# Nanobody mutations at the surface of HypA

The nanobody covers a largely helical surface of hydrogenase maturation factor HypA, where exposed hydrophobic side chains lie among charged ones, bordered by the N-terminus and a loop.

Target sequence: MHELGVVFRIIDDLTELGKENEIEKIHTVTLQLGEVSGVVPSLLTDAWKWAADRTELMKGAELIIETLPAVTYCEDCKCEYETVAHGKICPNCGSEHTYLLRGNEFLIKEISAT

Starting nanobody: QVQLQESGGGLVQAGGSLRLSCAASGYTGIFDGMAWYRQAPGKEREFVAAIVWEGTTDYADSVKGRFTISRDNAKNTVYLQMNSLKPEDTAVYYCAALDLSGLYIKRYWGQGTQVTVSS

Every structure and binding effect here is a computed estimate, plausible perhaps, but unmeasured. Numbering is sequential along each chain, not by an antibody scheme. Mutations are always in the binder, and each mutant is built from and compared with the best design so far.

## Mutant 1

What does p.Leu98Lys do in CDR3?

Prediction: It scores far below the start. Leu98 rests against target Phe8, whereas the mutant cannot be placed reliably. A charge probably suits that aromatic surface poorly.

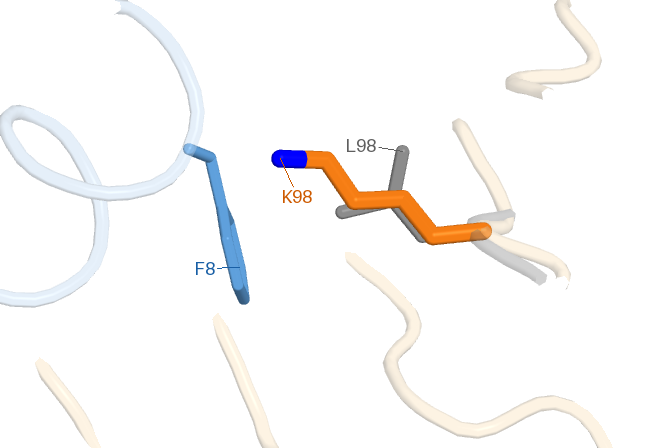
Overlay of p.Leu98Lys on the earlier pose near target Phe8, with the old side chain gray, the new orange and the target blue. Throughout, dashed lines are the polar contacts of just the one model drawn; the text goes by what most predictions agree on, which may be fewer bonds.

## Mutant 2

How do p.Asp58Glu, p.Tyr59Ser, p.Leu98Trp and p.Tyr104Trp fare together?

Prediction: They greatly underperform in silico. Originally, binder Asp58 and Tyr59 hydrogen-bond to HypA's N-terminal backbone, while binder Leu98 and Tyr104 lie along a helix. No dependable complex emerges, and blame cannot be assigned.

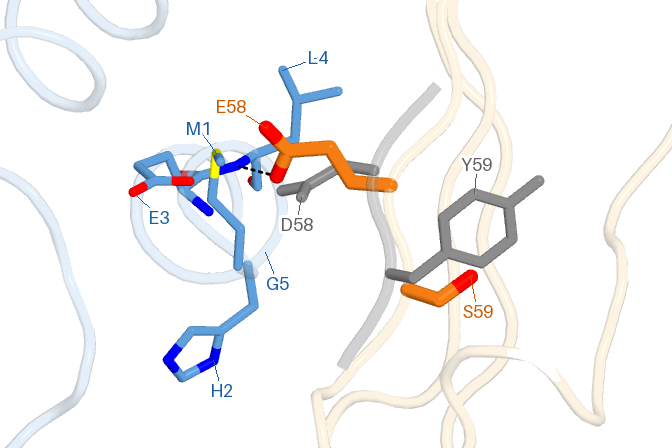
Mutations p.Asp58Glu and p.Tyr59Ser beside target Met1 to Gly5.

## Mutant 3

What follows from p.Asp58Ile, p.Leu100Glu, p.Tyr104Ser and p.Arg107Tyr?

Prediction: Predicted affinity is far lower, and the binding geometry is uncertain. Possible causes include putting a charge where binder Leu100 meets target Trp50 and Ala51, and removing binder Arg107's salt bridge to target Asp12.

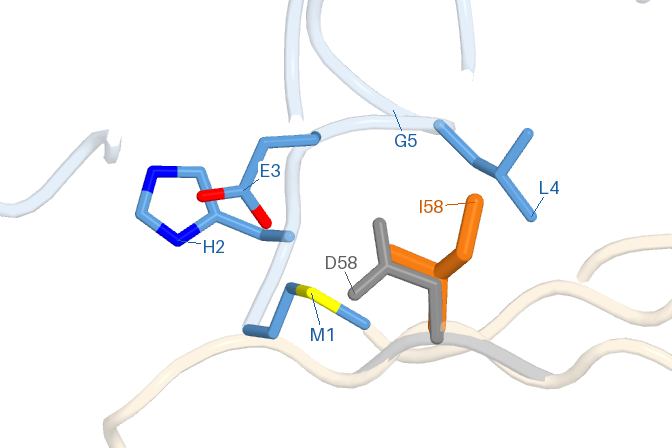
Overlay of p.Asp58Ile on the earlier pose, by target Met1 to Gly5.

## Mutant 4

How does combining p.Asp32Asn, p.Val52Thr, p.Trp53Asp and p.Arg107Thr affect binding?

Prediction: This mutant outperforms the start in silico and becomes the best design so far. Binder Trp53 only grazes target Arg54, but aspartate forms a salt bridge there and hydrogen-bonds to target Trp50. In CDR1, Asn32 trades the old salt bridge with target Arg54 for packing against that tryptophan.

Binder Thr52 keeps valine's contacts, Thr107 gives up the salt bridge to target Asp12, and binder Leu103 gains a backbone hydrogen bond with target Leu57. No single mutation can be credited.

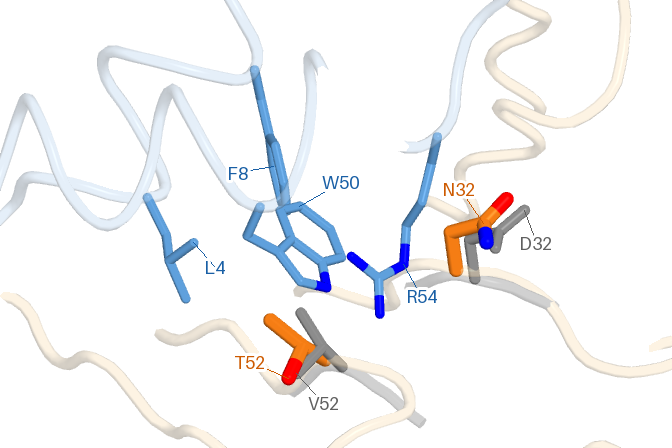
Mutations p.Val52Thr and p.Asp32Asn with target Leu4, Phe8, Trp50 and Arg54.

## Mutant 5

What happens with p.Thr52Phe, p.Thr57Trp, p.Asp58Val and p.Ile105Leu?

Prediction: The set is predicted to be severely damaging, leaving no trustworthy pose. Valine cannot reproduce Asp58's side-chain hydrogen bonds, and phenylalanine may crowd target Leu4 and Trp50.

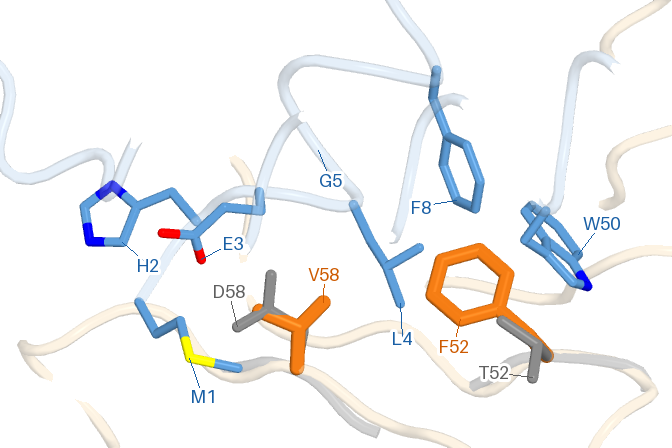
Overlay of p.Asp58Val and p.Thr52Phe on the earlier pose, near target His2, Leu4, Phe8 and Trp50.

## Mutant 6

Does p.Leu103Ile make a difference in CDR3?

Prediction: It is predicted to impair binding. Leucine packs against target Glu56 and Leu57 and bonds to the latter's backbone; isoleucine bonds to target Thr55's backbone instead. Branching nearer the main chain may shift the loop.

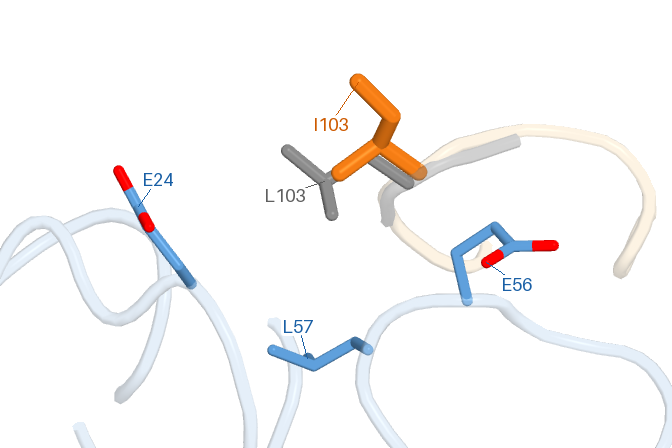
Mutation p.Leu103Ile with target Glu24, Glu56 and Leu57.

## Mutant 7

What is the effect of p.Asp58Asn in CDR2?

Prediction: Predicted affinity is much lower. Asp58 hydrogen-bonds to the backbone of target Glu3 and Leu4, despite Glu3's like charge. Asparagine removes that repulsion yet yields no reliable complex, suggesting that the carboxylate matters for capping this helix's start.

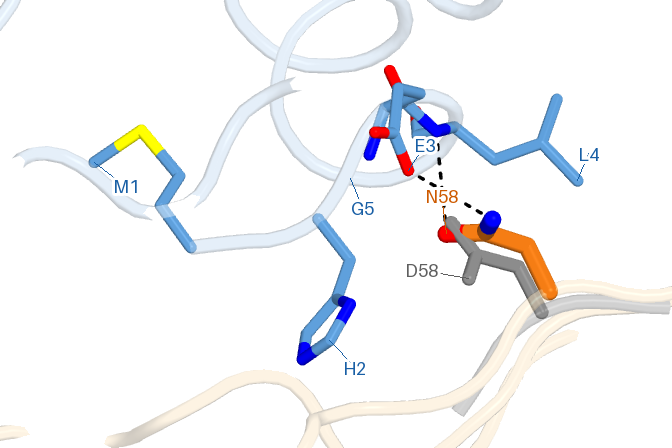
Mutation p.Asp58Asn beside target Met1 to Gly5.

## Mutant 8

How does p.Tyr104Gln fare in CDR3?

Prediction: It underperforms in silico. Tyrosine lies across target Thr15, Gly18, Lys19 and Leu57 and hydrogen-bonds to Gly18's backbone. Glutamine holds no lasting contact, probably because it lacks the ring's breadth and reach.

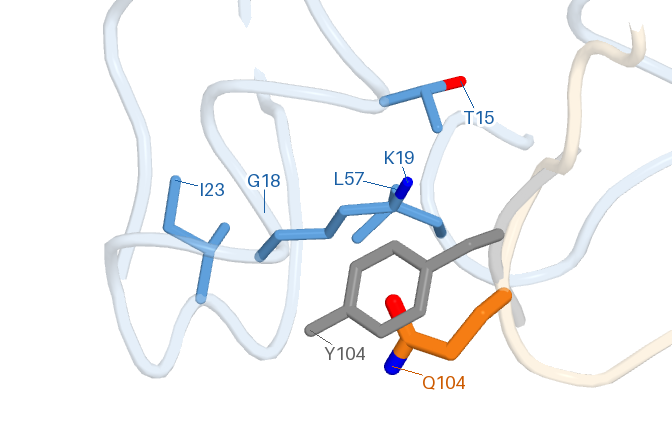
Mutation p.Tyr104Gln with target Thr15, Gly18, Lys19 and Leu57.

## Mutant 9

What does p.Glu54Asp change in CDR2?

Prediction: It scores far below the best design so far. Binder Glu54 forms a salt bridge with target Arg54, which aspartate scarcely reaches, and CDR3 also loses hydrogen bonds. The charge is unchanged, so length appears decisive.

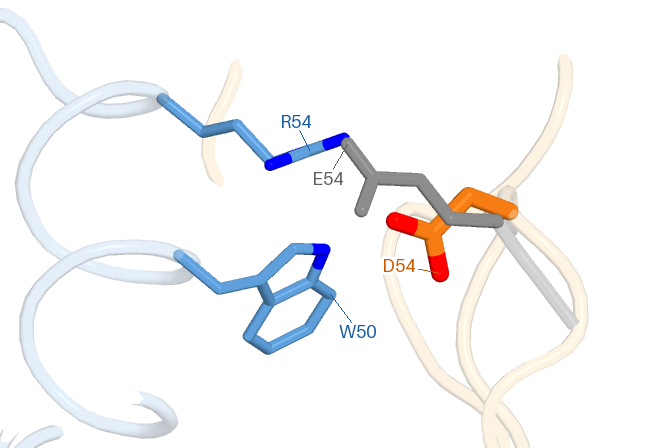
Mutation p.Glu54Asp with target Trp50 and Arg54.

## Mutant 10

What comes of p.Leu100Pro, p.Ser101Gly, p.Gly102Ser and p.Tyr104Lys?

Prediction: They are predicted to impair binding severely, with no clear docking position. The Tyr104 ring is gone, and proline may distort the CDR3 stretch that meets target Trp50, Ala51, Arg54 and Thr55.

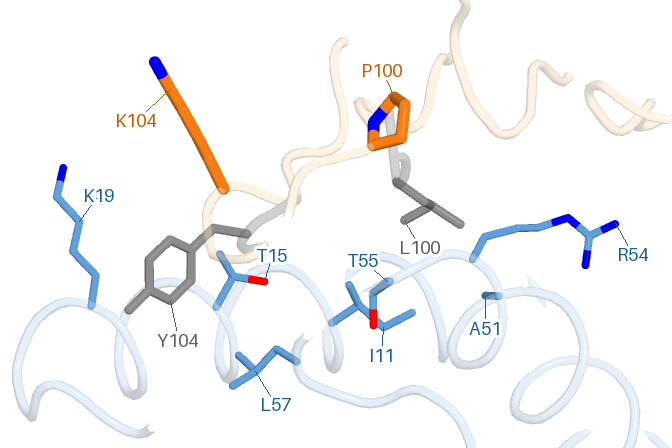
Mutations p.Tyr104Lys and p.Leu100Pro with target Thr15, Lys19, Ala51 and Arg54.

## Mutant 11

Where does p.Ile105Ala in CDR3 rank?

Prediction: It scores far above the best design so far and takes its place. Isoleucine presses against target Ile11, Thr55 and Met58, while alanine only brushes the surface. Binder Leu100 gains a hydrogen bond to target Thr55's backbone, and binder Leu103 reaches target Glu24. Less bulk may let the loop settle better.

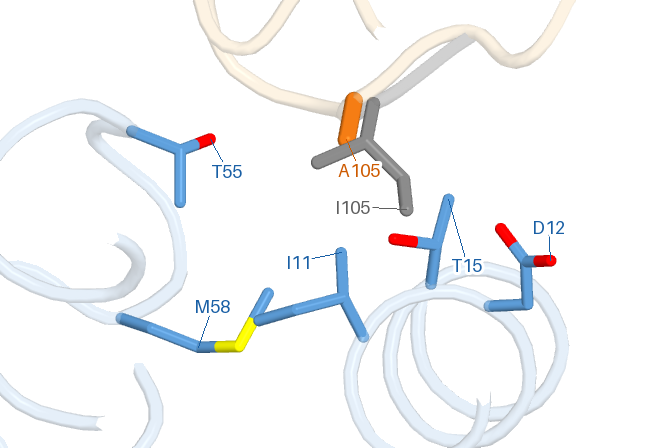
Mutation p.Ile105Ala with target Ile11, Thr15, Thr55 and Met58.

## Mutant 12

How do p.Leu98Asp, p.Leu100Val, p.Gly102Thr and p.Leu103Arg perform?

Prediction: They underperform heavily in silico, giving no credible arrangement. All three leucines pack against HypA, and two become charged, which plausibly spoils that packing. Replacing glycine may also strain the loop beside target Thr55 and Glu56.

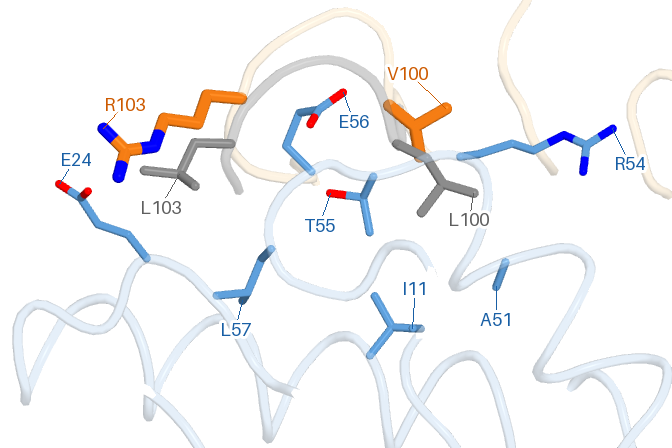
Overlay of p.Leu103Arg and p.Leu100Val on the earlier pose, near target Glu24, Ala51, Arg54 and Leu57.

## Mutant 13

What does p.Leu98Trp do alone?

Prediction: It is predicted to be advantageous and is carried forward. Tryptophan retains leucine's contact with target Phe8 and adds a hydrogen bond to target Asp12, although a few contacts elsewhere lapse. Its aromatic ring and NH seem suited to this mixed patch, hinting that mutant 2 suffers from its other mutations or its different background.

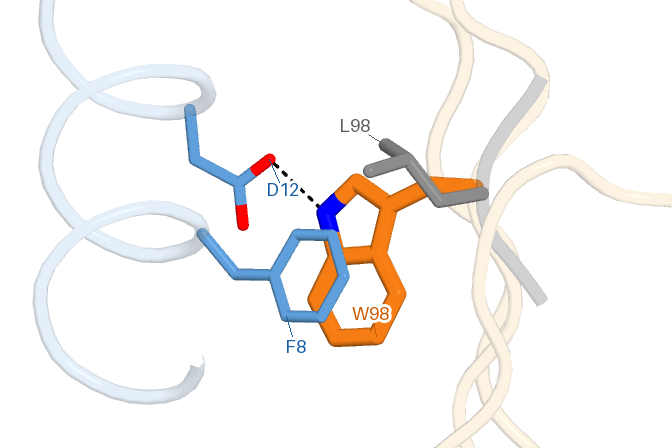
Mutation p.Leu98Trp with target Phe8 and Asp12.

## Mutant 14

How does p.Ser101Gly in CDR3 compare?

Prediction: It is predicted to be tolerated, scoring about the same, and serine stays. Both residues merely skim target Arg54, so this side chain probably contributes little.

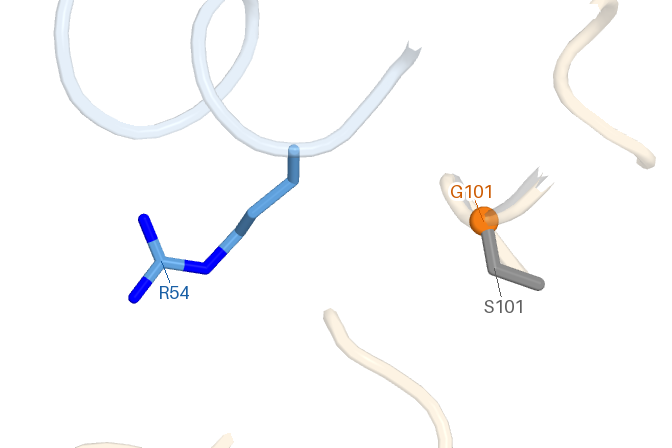
Mutation p.Ser101Gly beside target Arg54.

## Mutant 15

What results from p.Trp98Leu, p.Tyr104Ile, p.Lys106Tyr and p.Thr107Leu?

Prediction: Predicted affinity is far lower. Binder positions 98, 104 and 107 still pack but lose their hydrogen bonds, while 106 remains without stable contact. CDR3's bonds to the backbone of target Thr55 and Glu56 also vanish. New contacts apparently cannot compensate.

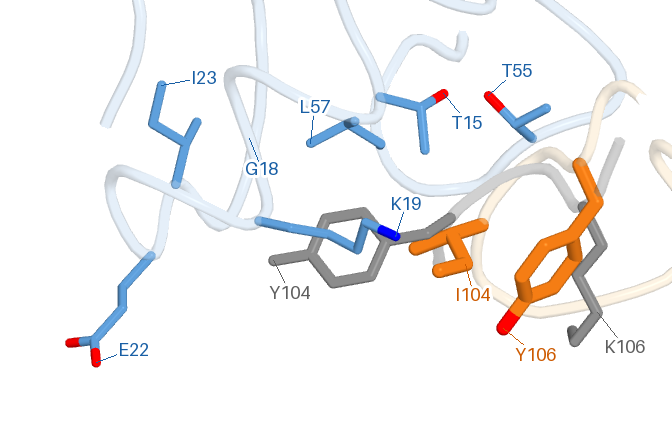
Mutations p.Tyr104Ile and p.Lys106Tyr with target Thr15, Gly18, Lys19 and Ile23.

## Mutant 16

What about p.Asn32Tyr, p.Asp58Glu, p.Leu100Gly and p.Tyr104His?

Prediction: They are predicted to be highly damaging, and the pose is unresolved. Glutamate may overshoot HypA's N-terminal backbone, and glycine cannot cover target Trp50 and Ala51 as leucine does, though neither effect is isolated.

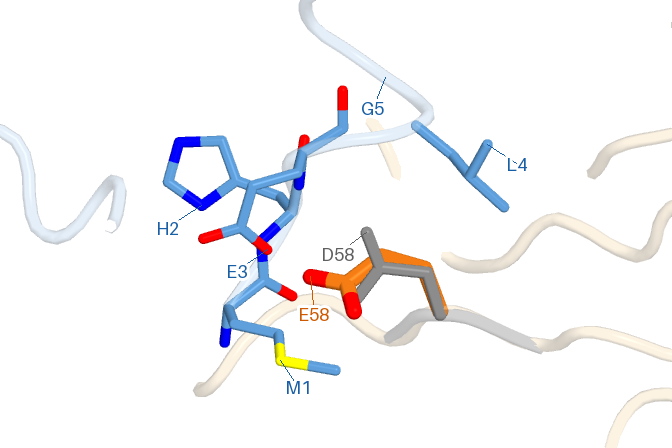
Overlay of p.Asp58Glu on the earlier pose, by target Met1 to Gly5.

## What HypA wants from a binder

The best design overall is mutant 13, which scores far above the start and has a confidently modelled interface. It carries p.Asp32Asn, p.Val52Thr, p.Trp53Asp, p.Leu98Trp, p.Ile105Ala and p.Arg107Thr.

Final sequence: QVQLQESGGGLVQAGGSLRLSCAASGYTGIFNGMAWYRQAPGKEREFVAAITDEGTTDYADSVKGRFTISRDNAKNTVYLQMNSLKPEDTAVYYCAAWDLSGLYAKTYWGQGTQVTVSS

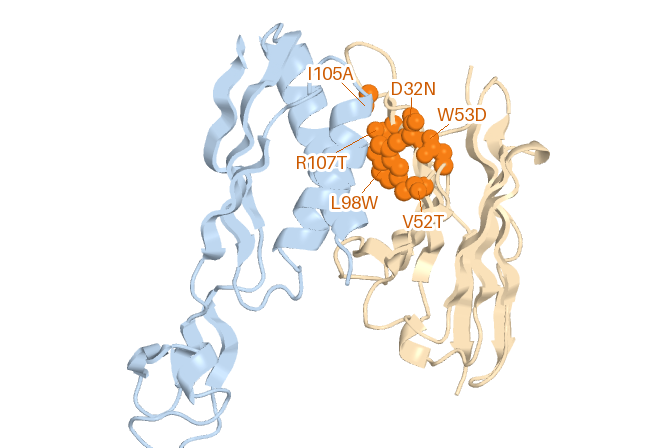
The final complex, with HypA pale blue, the nanobody pale orange and side chains that differ from the start as orange spheres.

In CDR2, the predictions favor aspartate at 58 for HypA's N-terminal backbone and glutamate at 54 to reach target Arg54. In CDR3, they favor tryptophan at 98 against target Phe8 and Asp12, leucine at 103 beside target Leu57, tyrosine at 104 across the helix, and a small alanine at 105. Binder Leu100 supplies hydrophobic packing, but it is only varied in combinations, as are positions 32, 52, 53 and 107.

The predictions disfavor lysine at binder position 98, a neutral amide at 58, a shorter acid at 54, beta branching at 103, loss of the ring at 104 and bulk at 105.